The target is a bacterial SCP2 domain-containing protein.

Target sequence: MYENAKQVFEEKIATKIKTDPSKAKAIGALVVFHITGAQQGDWTLDCSKEPAILAEGGTEGAKVEVTMSEEDFVKLANGGLNPQMAFLGGKLKVKGDMGLAIKLGQILT

Starting nanobody, numbered sequentially rather than by an antibody scheme: QVQLVETGGGLVQPGGSLRLSCTASGFTVSSKDNTWYRQAPGKQRELVAVITPGDGETNYTDSVRGRFTISRDNTKNMVYLQMNSLKPEDTAVYYCNVNNNDSWGQGTQVTVSS

Predicted structure:
Amino acid sequence: MYENAKQVFEEKIATKIKTDPSKAKAIGALVVFHITGAQQGDWTLDCSKEPAILAEGGTEGAKVEVTMSEEDFVKLANGGLNPQMAFLGGKLKVKGDMGLAIKLGQILT
Amino acid sequence: QVQLVETGGGLVQPGGSLRLSCTASGFTVSSKDNTWYRQAPGKQRELVAVITPGDGETNYTDSVRGRFTISRDNTKNMVYLQMNSLKPEDTAVYYCNVNNNDSWGQGTQVTVSS
């Protein structure tokens, strides 16, 4: 399946926002992902646009910020980690609008 | 169309118990994640408990661990939240969800007060 965060963003998430744009439209806001670990990096998903825009790099003013280690993020994308379990276990951290974070889970899985 | 109906809330003294029930139409609860959330006045909705499909693995937010138990009855297509040793901090409107859907019921009010 996916081996790193870049693949998850550029293949899984990018495909999801193209093939099912309604989920990104329901979020309708700027989201930032903070992927931690040895090769840490930020990613921006701008759901305020139609179509939504995915870009490498962080930005200011996101309504939701999600933090995960790369290992856990890849496990989540591969179906090896339930998002609600990850949140309750501290592996998935959220800052900002929790209602939008709940909707975001449907894009990540 | 998904409908979620929460029942079982009420006024209870600290240390008391309540059992919340969730009826979902449009989904079979055993094949989906089932969750309970709560929202206290002036706060954002927070995840309280989850039960996974199949094996029924569960987890809870730290403030309720050991006091609350999520479960489901597949024959009745219902999800439950057993709440024991209730505290004033548990006062909130409680919502269930199936498959973490963005479709919410009215919720059920739980008030813990002496």

Nothing here has been tested in an assay: all structures and effects on binding are a model's predictions.

## Design 1

Q: What does S to L at position 31 do to the starting nanobody, the first parent?

A: Predicted binding is unchanged, and the parent stays. Position 31 lies in CDR1, where neither serine nor leucine makes lasting contact with the target. The added hydrophobic surface seems to have nothing to bury itself against.

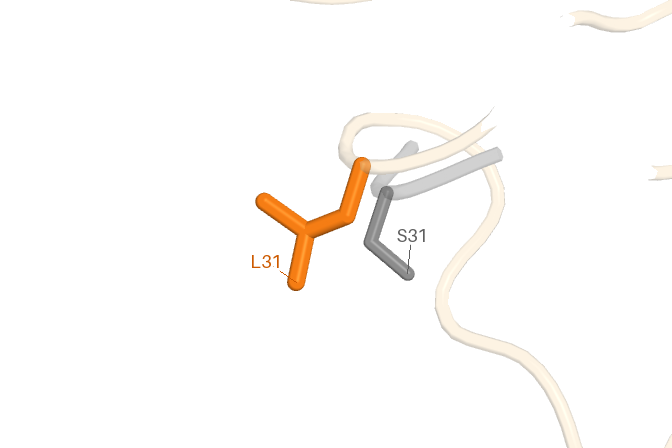
S to L at position 31, with the old side chain gray and the new one orange; target residues, blue in close-ups, are too distant to appear here. Throughout, dashed lines are the polar contacts of just the one model drawn; the description keeps to bonds found in a majority of the models.

## Design 2

Q: How does V to W at position 50, in CDR2, fare?

A: It scores far below the parent, so valine stays. The binder's V50 nestles against the target's Q84, M85 and L88, all on a helix. With tryptophan, the model cannot place the nanobody reliably, leaving no new contacts to compare. The large ring is probably too bulky for a space that suits a compact hydrophobic side chain.

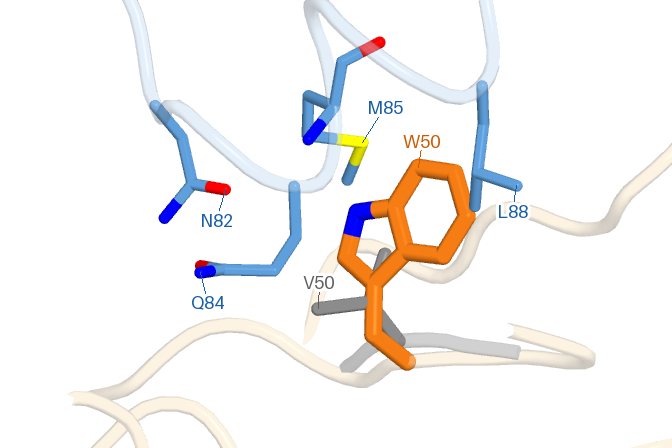
V to W at position 50, laid onto the parent's pose, with the target's N82, Q84, M85 and L88.

## Design 3

Q: What follows from D to Q at position 102, in CDR3?

A: Computed binding holds about level, and the change is not kept. The binder's D102 rests against the target's K103 and forms a salt bridge with it. Neutral glutamine instead lies against the target's Q106 and hydrogen bonds to it. One polar interaction may make up for the other, or neither may contribute much.

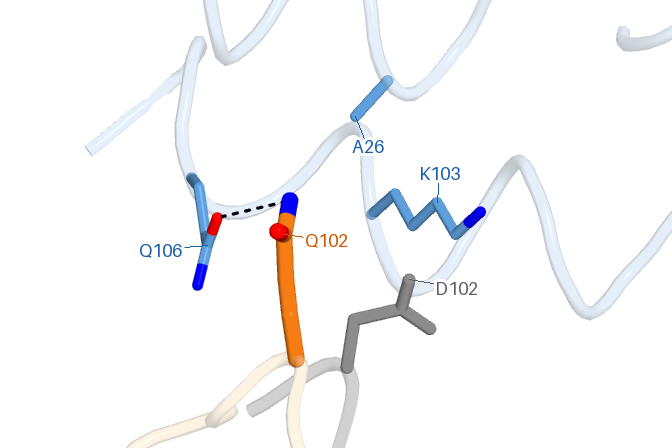
D to Q at position 102, with the target's A26, K103 and Q106.

## Design 4

Q: And N to Y at position 101, also in CDR3?

A: The design scores alongside the parent, which keeps N101. Asparagine only grazes the target's Q106, and tyrosine does no more despite its size. This position appears to offer an aromatic ring little surface to cover.

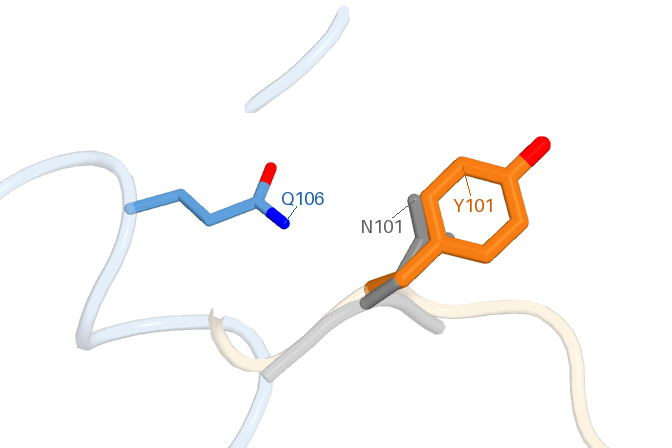
N to Y at position 101, beside the target's Q106.

## Design 5

Q: What happens with V to G at position 50?

A: Predicted binding is sharply reduced, and V50 is retained. Glycine removes the side chain that meets the target's Q84, M85 and L88, and the model finds no dependable arrangement for the complex. The change may leave a cavity or loosen the binder's backbone. Taken with the tryptophan result, it suggests that this site needs filling but has limited room.

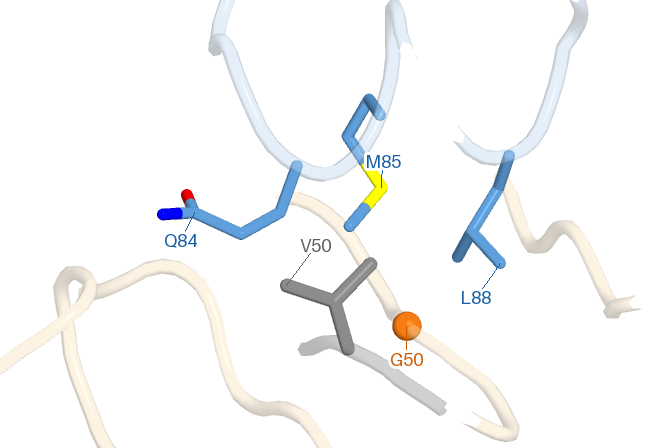
V to G at position 50, with the target's Q84, M85 and L88.

## Design 6

Q: How does N to F at position 100, in CDR3, compare with the parent?

A: It is a better predicted binder and becomes the new parent. The binder's N100 sits against the target's Q84 and hydrogen bonds to the backbone of the target's I102. Phenylalanine gives up that bond but spreads across the target's P83, Q84, I102 and G105. The hydrogen bond from its own backbone to the target's Q106 survives.

Proline, isoleucine and glycine present a largely nonpolar surface, and glycine's lack of a side chain leaves room for a ring. Covering this patch is probably worth more than the lost hydrogen bond.

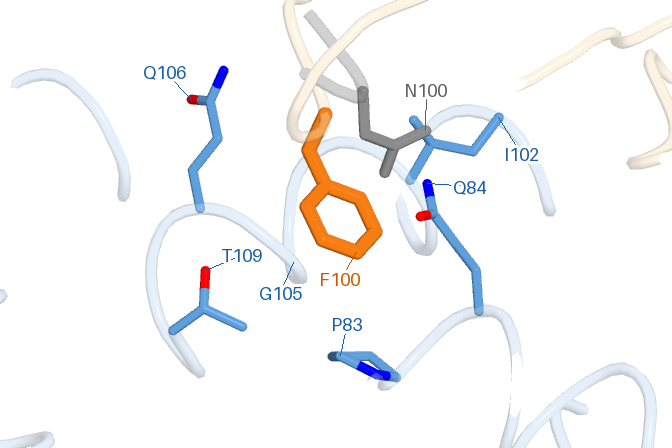
N to F at position 100, with the target's P83, Q84, I102, G105, Q106 and T109.

## Design 7

Q: With F100 in place, what does T to L at position 52 do?

A: Computed binding goes up, and L52 is carried forward. In this CDR2 position, threonine contacts the target's M85. Leucine keeps that contact and also reaches the target's N82. Its longer, nonpolar side chain is a natural partner for methionine, and fuller coverage of this spot is the likely source of the gain.

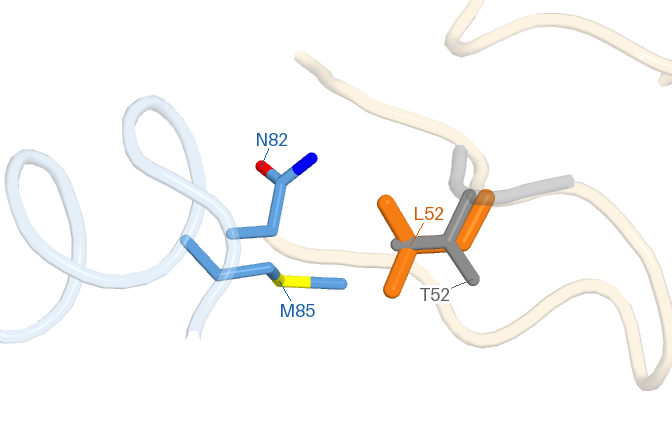
T to L at position 52, with the target's N82 and M85.

## Design 8

Q: What about L to N at position 52?

A: This is a poorer predicted binder, so leucine remains. Asparagine still lies against the target's M85, and it replaces leucine's packing against the target's N82 with a hydrogen bond. Elsewhere, the binder's N59 loses contact with M85, while the binder's Y37 gains a hydrogen bond to the target's Q84.

The new bonds apparently do not cover the loss. Polar groups must shed water to pair up, so a hydrogen bond can bring little net benefit. Both threonine and asparagine score below leucine, which points to a preference for nonpolar contact here.

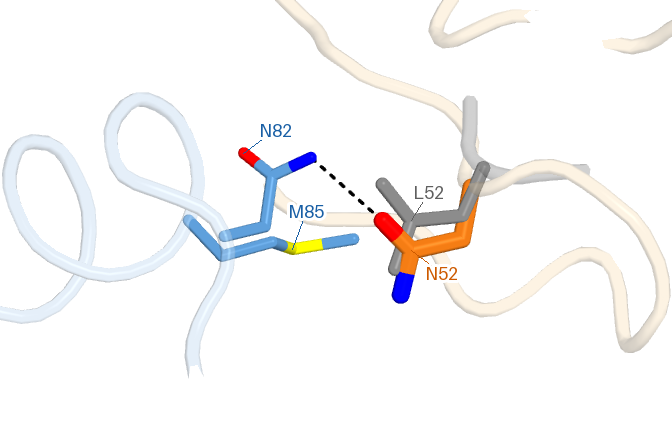
L to N at position 52, with the target's N82 and M85.

## Design 9

Q: What is the effect of D to E at position 33, in CDR1?

A: Predicted binding is essentially unchanged, and the parent stands. The binder's D33 hydrogen bonds to the target's N82. Glutamate carries the same charge on a longer arm and only brushes the target's N82 and Q84. Losing the bond has no evident cost, which suggests that aspartate gains little from it overall.

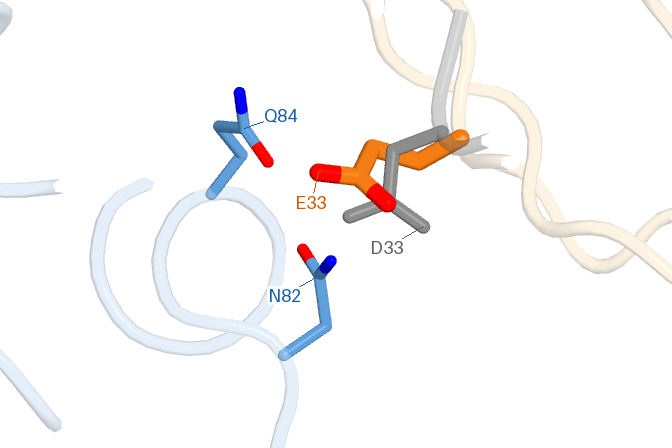
D to E at position 33, with the target's N82 and Q84.

## Design 10

Q: And D to T at position 33?

A: Predicted binding is improved, and T33 joins L52 and F100 in the parent. Threonine hydrogen bonds to the target's N82, as aspartate does. Nearby, the binder's Y37 gains a hydrogen bond to the target's Q84, and the binder's V50 loses its contact with that residue.

A small neutral side chain may supply the bond to N82 without the cost of partly burying a charge, a cost glutamate could share. The Y37 bond is an uncertain explanation on its own, since it also appears in the poorer N52 design.

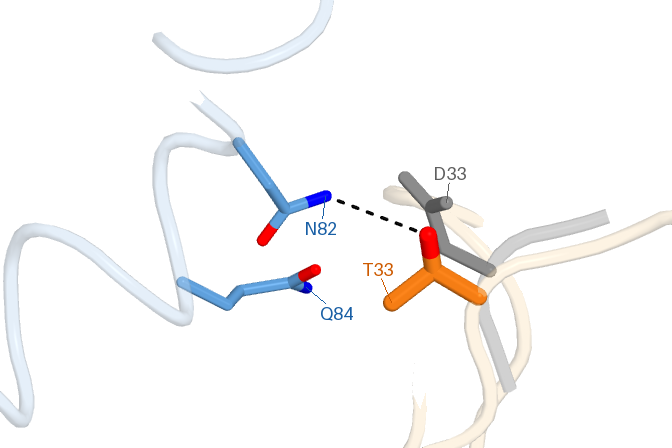
D to T at position 33, with the target's N82 and Q84.

## Design 11

Q: How does D to P at position 102 turn out?

A: It scores about the same as the parent and is set aside. In this parent, the binder's D102 only skims the target's K103 and Q106, without the salt bridge seen at the start. Proline keeps just a faint contact with Q106. As with glutamine earlier, removing the charge makes little difference, so the interface does not seem to depend on it.

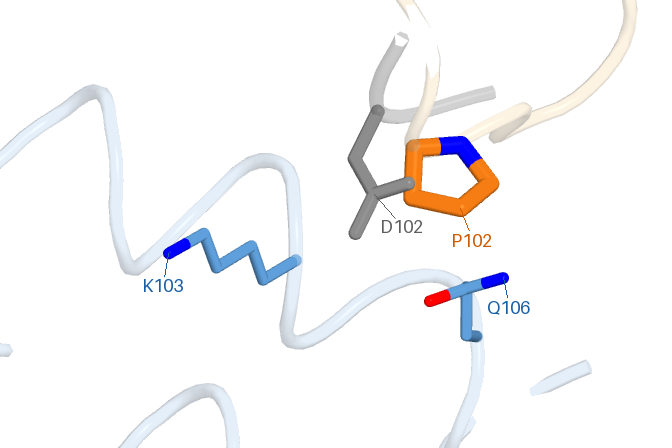
D to P at position 102, with the target's K103 and Q106.

## Design 12

Q: What does G to S at position 54, in CDR2, do?

A: Computed binding hardly moves, and glycine stays. Neither residue has a persistent contact with the target. Replacing glycine can alter a loop by restricting its backbone, but any such effect does not show in the outcome.

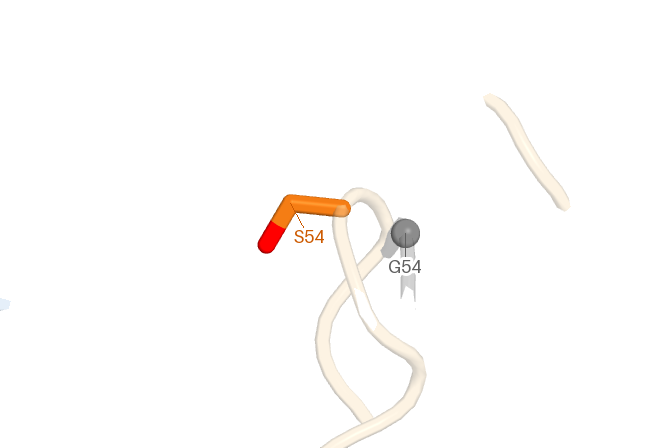
G to S at position 54, with no target residue near enough to draw.

## Design 13

Q: How about G to S at position 56, in the same loop?

A: The design is neither a better nor a poorer predicted binder, so the parent is kept. Glycine makes no sustained contact with the target here, and neither does serine. The added hydroxyl apparently finds no partner across the interface.

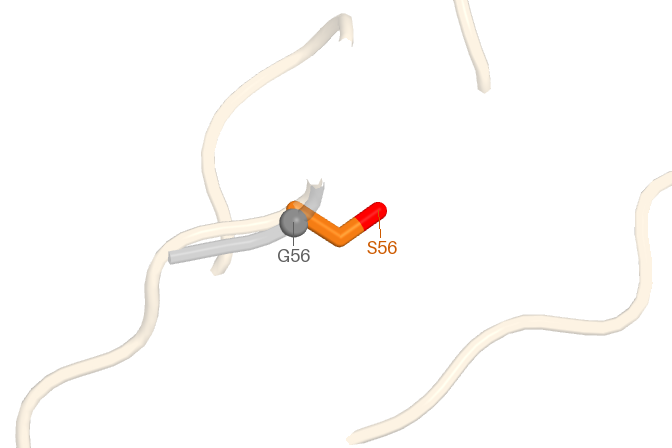
G to S at position 56, with no target residue close enough to show.

## Design 14

Q: What comes of T to E at position 35, in CDR1?

A: Predicted binding stays about where it is, and T35 is retained. Threonine leans on the target's Q84, and glutamate adds a hydrogen bond to that contact. The binder's T33 and V50 also come to rest against Q84. However, the binder's Y37 loses its hydrogen bond to Q84, and the binder's N99 now bonds to it through the side chain instead of the backbone.

A glutamine can satisfy only so many partners, so this looks like a reshuffling of interactions whose gains and losses roughly cancel.

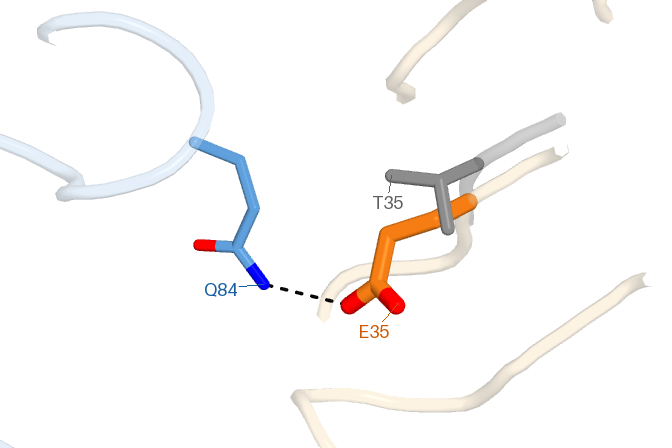
T to E at position 35, beside the target's Q84.

## Design 15

Q: Where does T to N at position 58, in CDR2, leave the design?

A: It scores level with the parent and is not carried forward. Both residues make only glancing contact with the target's M85. The binder's V50 regains contact with the target's Q84, with no evident benefit. Exchanging small polar residues at this edge of the interface seems to matter little.

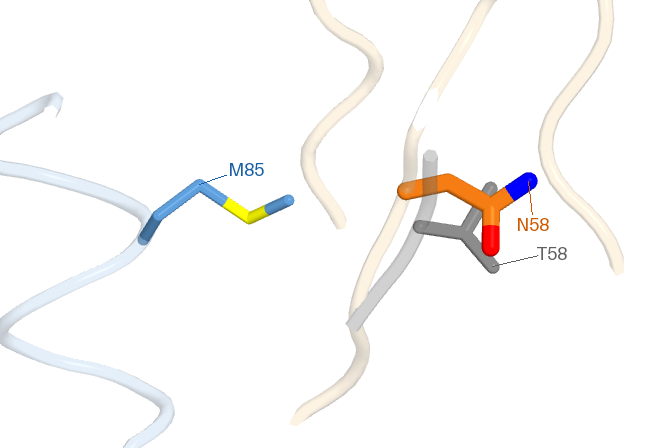
T to N at position 58, beside the target's M85.

## Design 16

Q: What happens with T to Y at position 33?

A: Computed binding goes down steeply, and threonine stays. The binder's T33 hydrogen bonds to the target's N82, whereas the tyrosine design has no trustworthy modelled placement from which to read contacts. Both side chains carry a hydroxyl, but tyrosine holds it at the far end of a rigid ring. Since aspartate and the flexible glutamate are both accommodated, crowding near the target's N82 and Q84 is a plausible cause.

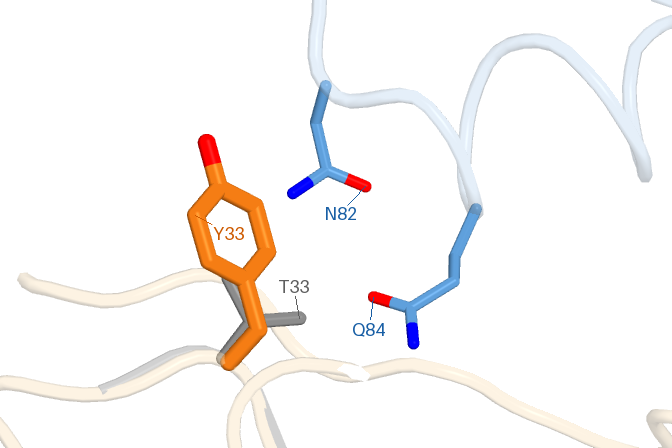
T to Y at position 33, laid onto the parent's pose, with the target's N82 and Q84.

## The resulting nanobody

The best overall is design 10, which combines N to F at position 100, T to L at position 52 and D to T at position 33. It is a far better predicted binder than the starting nanobody, and its interface is modelled with confidence.

Final sequence: QVQLVETGGGLVQPGGSLRLSCTASGFTVSSKTNTWYRQAPGKQRELVAVILPGDGETNYTDSVRGRFTISRDNTKNMVYLQMNSLKPEDTAVYYCNVNFNDSWGQGTQVTVSS

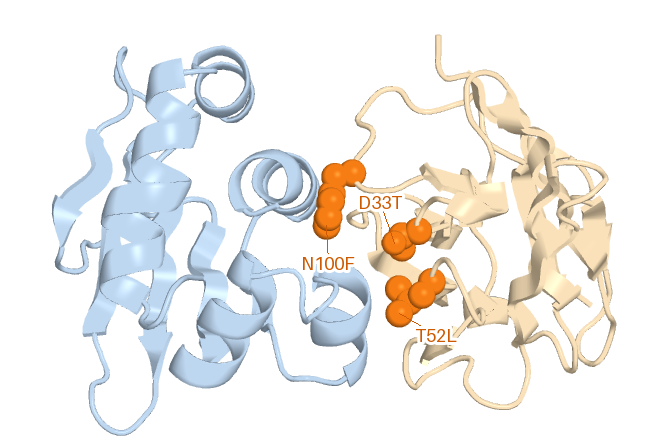
The whole final complex, with the target pale blue, the binder pale orange and the side chains that differ from the start as orange spheres.

## What this target wants

The predictions favor nonpolar side chains sized to fit the target's helical surface. At binder position 100, they favor a phenylalanine ring over the target's P83, Q84, I102 and G105. Around the target's M85, they favor leucine at binder position 52 and a compact valine at 50, which also meets the target's L88. At binder position 33, the preference is for a small, neutral hydrogen-bonding partner for the target's N82, as threonine provides.

The binder's framework also carries part of the modelled interface. Its Y37 and W104 lie against the target's I102, its L47 covers the target's Q84, F87 and L88, and its Q44 hydrogen bonds to the target's backbone at G96 and M98. The binder's T35, Y37 and N99 gather around the target's Q84, while its E57 and N59 contact the target's M85. Of these binder positions only 35 is varied, so the case for keeping the others rests on contacts alone.

The predictions argue against a bulky ring at binder position 33 or 50, glycine at 50, and a small polar residue at 52. They are indifferent to the changes tried at 31, 35, 54, 56, 58, 101 and 102. Overall, they favor close, well-sized packing over simply adding hydrogen bonds.